# Side-chain substitutions in a minibinder to a bacterial HEPN domain-containing protein

Target, a bacterial HEPN domain-containing protein: MSVYEATPWLRQAESDLRVAEALRQVPRPMRPEDAGCHAAAMCAQTVEKAIKGYMIVNGSSPKMDHRPDKYIHALLNKGDPLLRHKEHHPHLSKLFDISTRRAVGDLLALTPGASGQRTDAVNTEYPWQAKGEWRENPVGSLAFLDSQVEYWIRLARRVKDGLHKLAIAAQRYDPD

Starting minibinder: DGGGGVVVLKSHLPDVATLIRLQLARRAAGDTSITPLELARRYRAETKSDLTDFTLNQAARFLEDGSTEDLRRVLAEIEA

Predicted complex (target, then binder):
Amino acid sequence: MSVYEATPWLRQAESDLRVAEALRQVPRPMRPEDAGCHAAAMCAQTVEKAIKGYMIVNGSSPKMDHRPDKYIHALLNKGDPLLRHKEHHPHLSKLFDISTRRAVGDLLALTPGASGQRTDAVNTEYPWQAKGEWRENPVGSLAFLDSQVEYWIRLARRVKDGLHKLAIAAQRYDPD
Amino acid sequence: DGGGGVVVLKSHLPDVATLIRLQLARRAAGDTSITPLELARRYRAETKSDLTDFTLNQAARFLEDGSTEDLRRVLAEIEA
């Protein structure tokens, strides 16, 4: 894969994030729970795509799973031999401190399929079973408090912009 | 950035508010005798609440990682 194949992932991540940001300012008739639910889903999509874009510039192919945050975790815990651009490690470590890694993991865990094929997995997109019944759904069952949604938007922006800068640096270094 | 985002079920919001109040009181008293996770587990057992592991773990993470200001802000949002 060319390092420039990261660009579509980062562009789509930016678009998803702009949708999340716009949902915070939509007036009536948009219900707050609809705006919150879909903003949360877009923040998860932003972070997933940004990490997958960074995988490409780091010499890895994106996988079809929804938990690419485990890739960042592996780079930071297994050390520099896994990181193609070792000069990025201080910036990556600062961007993904322990608090950020926990928050990203929690957000991405709300992606459909993040817990395999469980029918009871809480998520932002599809109904799930509670006590064996299909009575729960994201917009109806989850509380999307404004402070939590605003935090996720700030988290997604920081992660996406940080990884985008690292991807640009990697692209400039690679002579083709 | 302090405190992470937290997602809980709407039906559990009253219990989450109570847990936040309990944790704020513990911080004011300097009480570290149990973890926020142990607090949440004891609360569920003693009140026989219907808190699922999903909400209990999310709430416990927030109670541990959130600043006092974050806890107060979320509490005010729940009670608004």
């Amino acid at each position: 894969m060319s390092v420039y194949e990261a660009t579509p992932w980062l562009r789509q991540a930016e678009s998803d994030l702009r949708v999340a940001e716009a949902l915070r300012q939509v007036p009536r008739p948009m219900r707050p729970e609809d705006a919150g639910c879909h903003a949360a889903a877009m923040c998860a999509q932003t972070v997933e795509k940004a990490i997958k874009g960074y995988m490409i510039v780091n010499g890895s192919s994106p996988k079809m799973d929804h938990r690419p945050d485990k890739y960042i975790h592996a780079l930071l815990n297994k050390g520099d031999p896994l990181l193609r651009h070792k000069e990025h490690h201080p910036h990556l470590s600062k961007l993904f401190d322990i608090s950020t890694r926990r928050a990203v993991g929690d957000l991405l865990a709300l992606t459909p399929g993040a817990s395999g094929q469980r029918t009871d997995a809480v998520n932002t997109e599809y109904p799930w079973q509670a006590k064996g019944e299909w009575r729960e759904n994201p917009v109806g069952s989850l509380a999307f408090l404004d402070s939590q949604v605003e935090y996720w938007i700030r988290l997604a922006r920081r992660v996406k912009d940080g990884l985008h800068k690292l991807a640009i640096a990697a692209q400039r270094y690679d002579p083709d | 950035d302090g405190g992470g985002g937290v997602v809980v079920l709407k039906s559990h919001l009253p219990d989450v508010a109570t847990l936040i109040r309990l944790q704020l009181a513990r911080r004011a008293a300097g009480d570290t005798s149990i973890t926020p996770l142990e607090l949440a587990r004891r609360y569920r057992a003693e009140t026989k609440s219907d808190l699922t592991d999903f909400t209990l773990n999310q709430a416990a993470r927030f109670l541990e990682d959130g600043s006092t200001e974050d806890l107060r802000r979320v509490l005010a949002e729940i009670e608004a």

All structures and binding outcomes here were computed rather than measured, with each verdict resting on an assessment of the predicted interface.

1. The first mutant placed alanine at Lys10 and histidine at Leu13, in the first helix of the starting binder, which served as the template. Affinity was expected to fall sharply. Lys10 had hydrogen-bonded to the backbone of target Val139 and Ser141 and lain along Gly140 to Ala143, while Leu13 had rested on target Ala143. The mutant could not be placed reliably on the target. Removing a long side chain beside a new polar ring may have loosened an anchor, but the two effects were not separated.

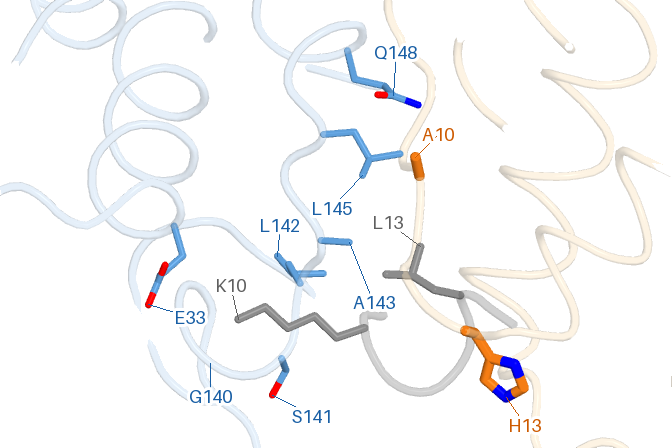
Alanine at Lys10 and histidine at Leu13, laid onto the earlier pose near target Gly140 to Ala143, with old side chains gray, new ones orange and target residues blue. Only one of the repeated predictions is pictured each time, with dashes for its possible hydrogen bonds; the text counts only contacts that most of the models share.

2. Glutamate in place of Asp1 and alanine in place of Val8, both in the binder's N-terminal loop, left the expected affinity essentially unchanged. Position 1 exchanged a contact with target Tyr151 for a backbone hydrogen bond to target Arg154. Position 8 kept its main-chain hydrogen bond with target Ala143, an interaction that does not require a valine side chain. The template was retained.

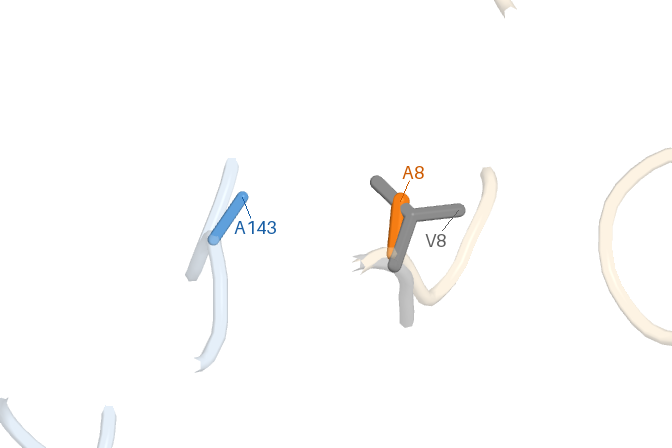
Alanine in place of binder Val8, beside target Ala143.

3. Glutamate in place of Arg41, in the binder's second helix, was expected to have no appreciable effect on affinity. Neither residue made a lasting contact with the target, which probably explained why a full reversal of charge was tolerated. The substitution was not kept.

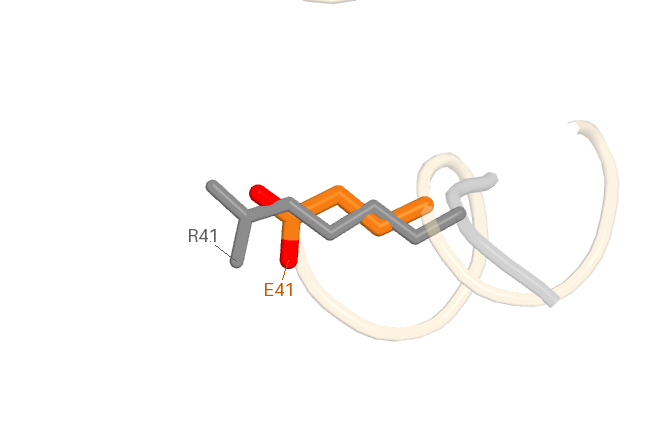
Glutamate in place of binder Arg41, with no target residue close enough to be drawn.

4. Methionine replaced Phe54 in the binder's third helix, and alanine replaced Glu77 in its fourth. The pair was expected to reduce affinity and was discarded. The phenyl ring had covered target Leu110, Val122 and Leu142, whereas methionine only grazed target Ala109. Alanine gave up the hydrogen bonds from Glu77 to target Asp146 and Ser147 and scarcely reached target Leu145. Binder Gln58 met target Asp106, but the salt bridge from binder Asp65 to target Arg102 disappeared. Either substitution could have been responsible.

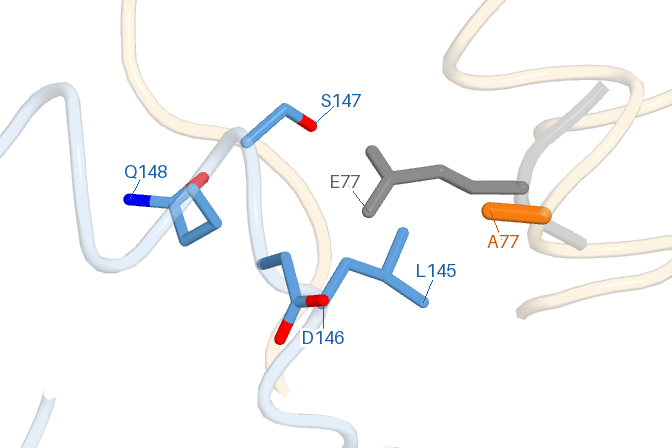
Alanine in place of binder Glu77, near target Leu145, Asp146 and Ser147.

5. With leucine in place of Gly3 in the N-terminal loop, expected affinity stayed about level. Glycine had only brushed target Tyr151, and leucine lay properly against it. A nonpolar side chain suits an aromatic face, but this added contact near the end of the chain apparently counted for little, and the template stood.

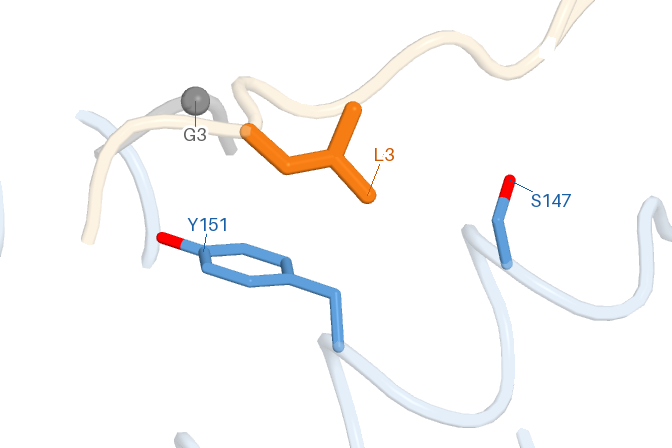
Leucine in place of binder Gly3, near target Ser147 and Tyr151.

6. Phenylalanine was introduced at both Gly5, in the loop, and Ile78, in the fourth helix. A reduction in affinity was expected, so neither was adopted. Gly5 had skimmed target Gln148, Tyr151 and Trp152, and the new ring settled against Trp152. Phe78 contacted target Leu145 as isoleucine had, and binder Val7 reached target Phe144. These contacts did not explain the decline, although one of the large rings may have been difficult to accommodate.

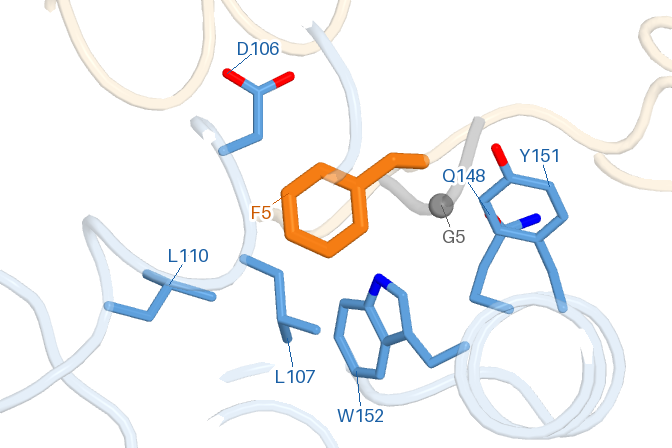
Phenylalanine in place of binder Gly5, near target Gln148, Tyr151 and Trp152.

7. Methionine in place of Leu9 in the loop, with glutamine in place of Glu38 in the second helix, was expected to leave affinity much as it was. The longer, flexible methionine kept leucine's contact with target Ser141 and extended to target Trp128. Position 38 had no persistent partner on the target in either form. The extra reach brought no evident benefit, and neither substitution was carried forward.

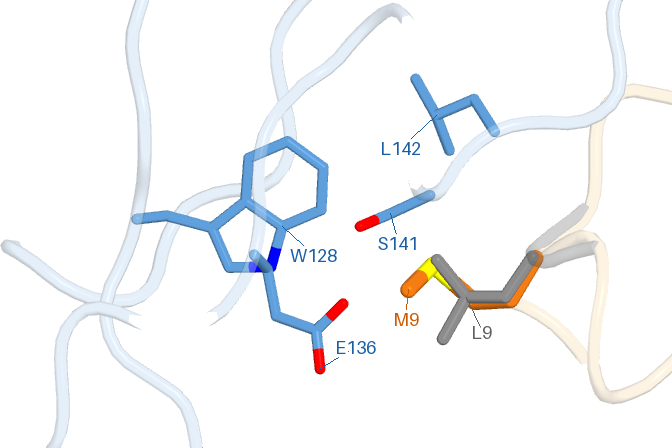
Methionine in place of binder Leu9, near target Trp128 and Ser141.

8. Asparagine in place of binder Gly5 was neutral for expected affinity. Where glycine had made only glancing contact, the small amide lay against target Tyr151 and Trp152 and hydrogen-bonded to the latter. Elsewhere, binder Glu77 lost its hydrogen bond to the backbone of target Asp146, perhaps offsetting the gain. Position 5 could thus accept a modest polar side chain, though the template kept glycine.

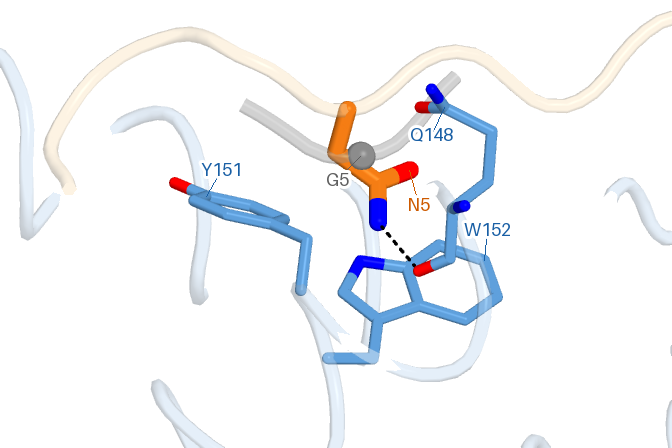
Asparagine in place of binder Gly5, beside target Gln148, Tyr151 and Trp152.

9. The next mutant combined glutamate in place of Gly4 with leucine in place of Phe54. It was expected to reduce affinity and was set aside. Glycine had been marginally in touch with target Tyr151, and glutamate only skirted that residue, Ser99 and Arg102, forming no salt bridge. Leucine held none of the ring's contacts with target Leu110, Val122 and Leu142, although binder Gln58 gained one with target Asp106. The vacated hydrophobic patch was the likelier cause, but this pair could not establish that.

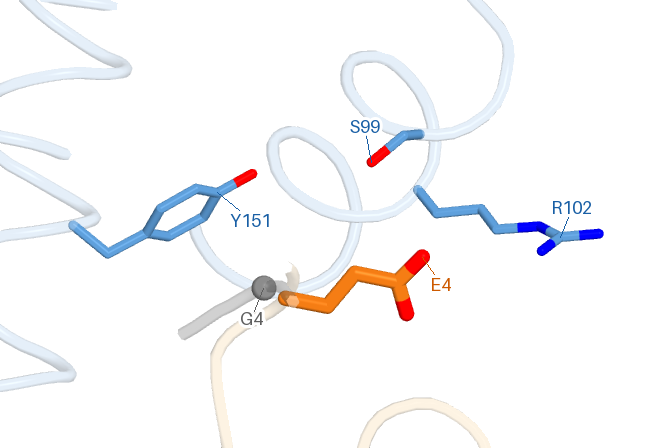
Glutamate in place of binder Gly4, near target Ser99, Arg102 and Tyr151.

10. Leucine in place of Val7 and arginine in place of Lys10 were together expected to enhance affinity. Leucine kept valine's contacts with target Leu110, Leu142 and Trp152 and added Phe144, plausibly filling this hydrophobic site more completely. Arginine preserved the hydrogen bonds to the backbone of target Val139 and Ser141 and added one to that of Leu142. Its guanidinium group is well suited to donating hydrogen bonds to main-chain carbonyls. Neither substitution could be credited alone, and both entered the new template.

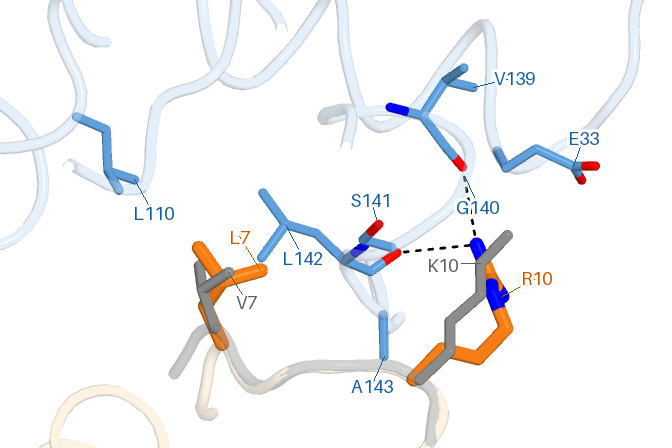
Leucine in place of binder Val7 and arginine in place of Lys10, near target Leu110 and Val139 to Ala143.

11. Glutamate in place of Arg41 was tried again on this template, with no real shift in expected affinity. As before, the position in the second helix stayed out of steady contact with the target whichever charge it carried. Arginine was retained.

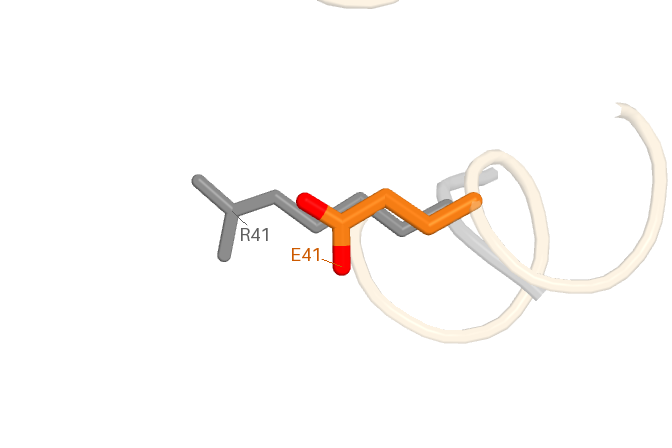
Glutamate in place of binder Arg41, with no target residue near enough to appear.

12. On its own, leucine in place of binder Phe54 was expected to reduce affinity greatly. The template's ring lay on target Leu110 and Val122, and leucine held on to neither. Binder Leu7 also lost target Phe144, and the salt bridge from binder Asp65 to target Arg102 broke, while binder Ile78 gained contact with target Leu145. Since methionine had also missed this patch, the ring's reach and broad face probably mattered more than hydrophobicity alone. Phe54 stayed.

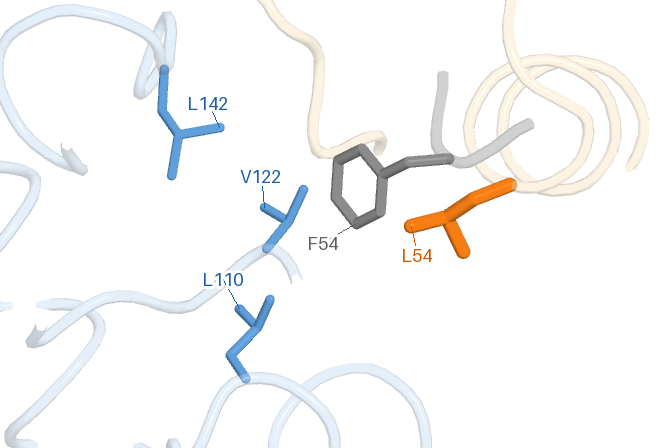
Leucine in place of binder Phe54, near target Leu110, Val122 and Leu142.

13. Proline in place of Gly4, within the loop's run of glycines, was expected to enhance affinity. Glycine had hardly reached target Ser147 and Tyr151, whereas the proline ring lay against the tyrosine. New backbone hydrogen bonds joined binder Gly2 to target Arg154 and binder Gly5 to target Gln148, and binder Arg10 bonded to the backbone of target Gly140. Proline restricts the main chain, so it may have ordered this flexible segment while supplying a face for the aromatic ring. This mutant became the template.

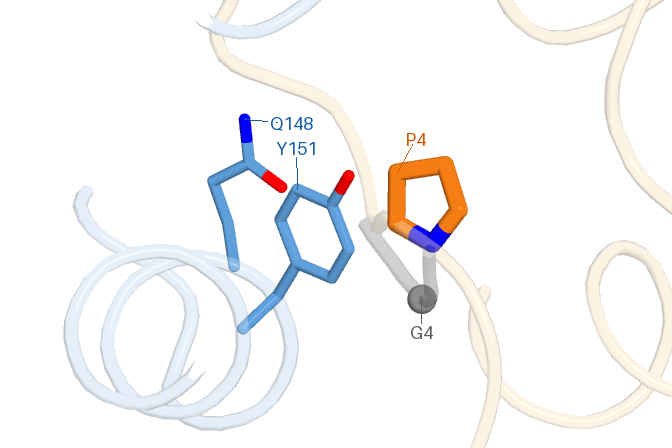
Proline in place of binder Gly4, beside target Gln148 and Tyr151.

14. Expected affinity hardly moved with glutamate in place of Ser11, in the binder's first helix. Serine had had no regular contact with the target, and glutamate brought a negative charge close to target Glu136. Any repulsion was apparently weak, perhaps because water screened it. The substitution was not taken up.

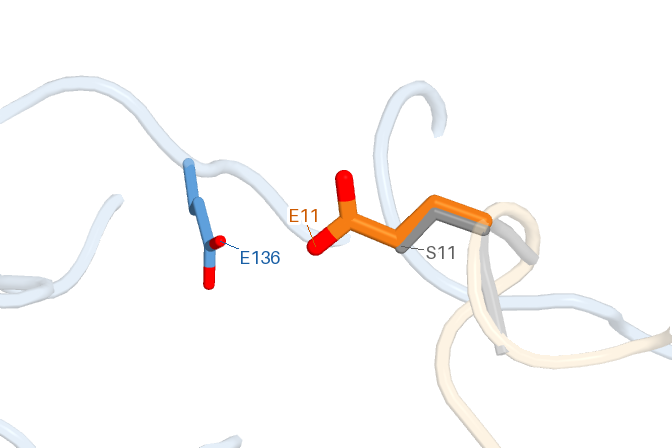
Glutamate in place of binder Ser11, near target Glu136.

15. Valine in place of Leu7 and proline in place of Leu9 were expected to reduce affinity, and the template was kept. The shorter valine still met target Leu142, Phe144 and Trp152 but no longer Leu110. Position 9 shifted from target Ser141 to Leu142, and binder Arg10 ceased to lie against target Leu142 and Ala143, although binder Gly3 gained a main-chain bond with target Ser147. A less well filled hydrophobic site, or a proline distorting the approach to Arg10, could have accounted for the loss.

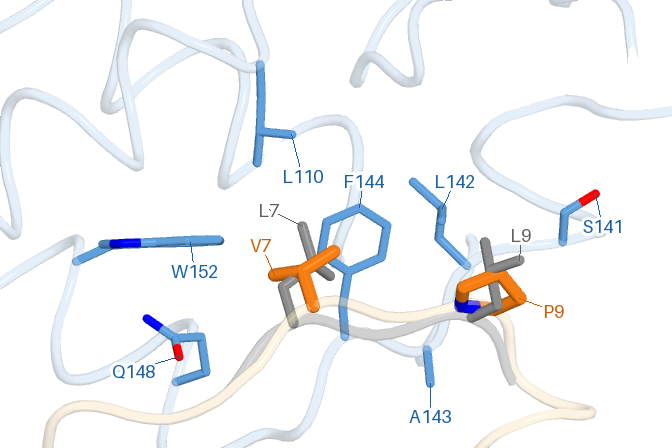
Valine in place of binder Leu7 and proline in place of Leu9, near target Leu110, Ser141, Leu142, Phe144 and Trp152.

16. Tyrosine replaced Gly5 and serine replaced Val6 in the loop. A large loss of affinity was expected, and both were dropped. Tyrosine spread over target Ser147, Gln148 and Tyr151 but lacked glycine's backbone hydrogen bond to Gln148. That bond passed to position 6, where valine had made only light contacts. Binder Gly2 lost its bond to target Arg154, and binder Glu77 its contact with target Leu145. The bulky ring may have displaced the loop, though serine's share was unknown.

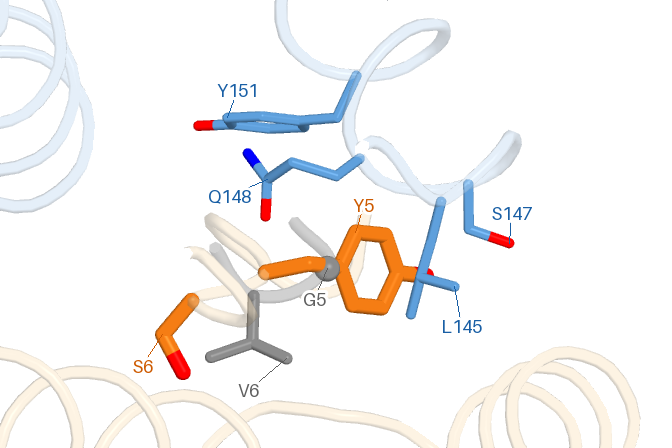
Tyrosine in place of binder Gly5 and serine in place of Val6, near target Leu145, Ser147, Gln148 and Tyr151.

17. Leucine in place of Gly5, with isoleucine in place of Val8, was expected to reduce affinity severely and was not kept. Both positions preserved their backbone hydrogen bonds, to target Gln148 and Ala143 respectively. Binder Val6 gained contact with target Trp152 and binder Ile78 with target Leu145, but binder Gly2 let go of target Arg154 and binder Phe54 of target Val122. Added bulk may have shifted the loop, although the contacts only partly explained so large a decline.

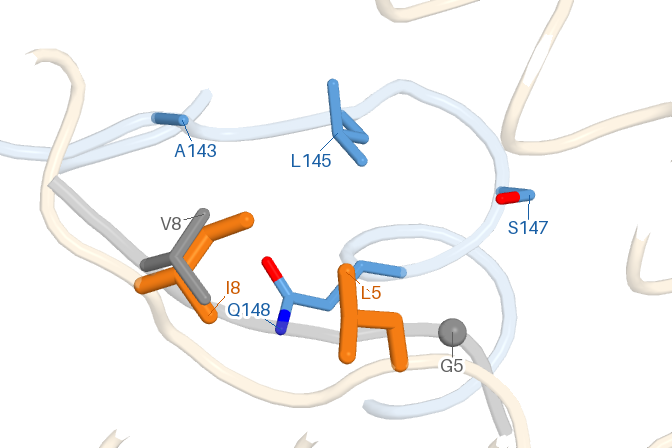
Leucine in place of binder Gly5 and isoleucine in place of Val8, near target Ala143 and Gln148.

The best design was mutant 13, which carried Pro4, Leu7 and Arg10. Its interface was predicted with confidence, and its expected affinity was far above that of the starting binder.

Final minibinder: DGGPGVLVLRSHLPDVATLIRLQLARRAAGDTSITPLELARRYRAETKSDLTDFTLNQAARFLEDGSTEDLRRVLAEIEA

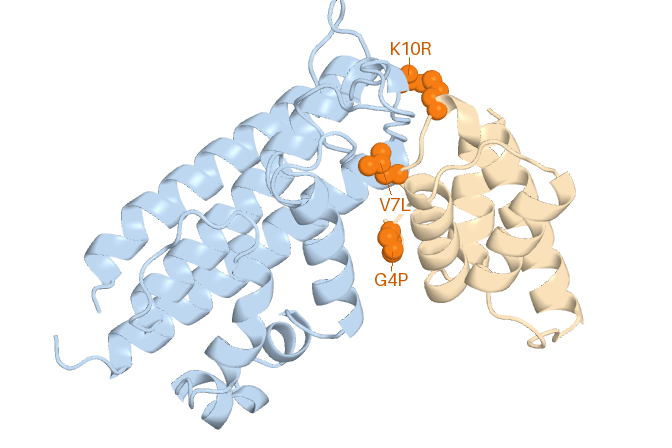
The final complex, with the target pale blue, the binder pale orange and the side chains that differ from the start shown as orange spheres.

The predictions favored a binder that covered the target's hydrophobic surface with side chains of sufficient reach: leucine at position 7 against target Leu110, Leu142, Phe144 and Trp152, and phenylalanine at position 54 against target Leu110 and Val122. They also favored hydrogen bonding to the target's main chain from Gly140 to Ala143, through the backbone of binder position 8 and a long basic residue at position 10, with arginine favored in combination with Leu7. Proline at position 4 suited target Tyr151, while binder Gly2 and Gly5 made backbone bonds to target Arg154 and Gln148.

The favored design also kept binder Leu13 on target Ala143, binder Glu77 hydrogen-bonded to target Asp146 and Ser147, and salt bridges from binder Arg61 and Asp65 to target Asp106 and Arg102, although none of these residues was tested alone. The clearest thing to avoid was leucine at position 54. Bulky residues at position 5, proline at position 9 and alanine at positions 10 or 77 were also disfavored, but only in paired substitutions. Changes at binder positions 1, 3, 11, 38 and 41 made little difference to predicted affinity.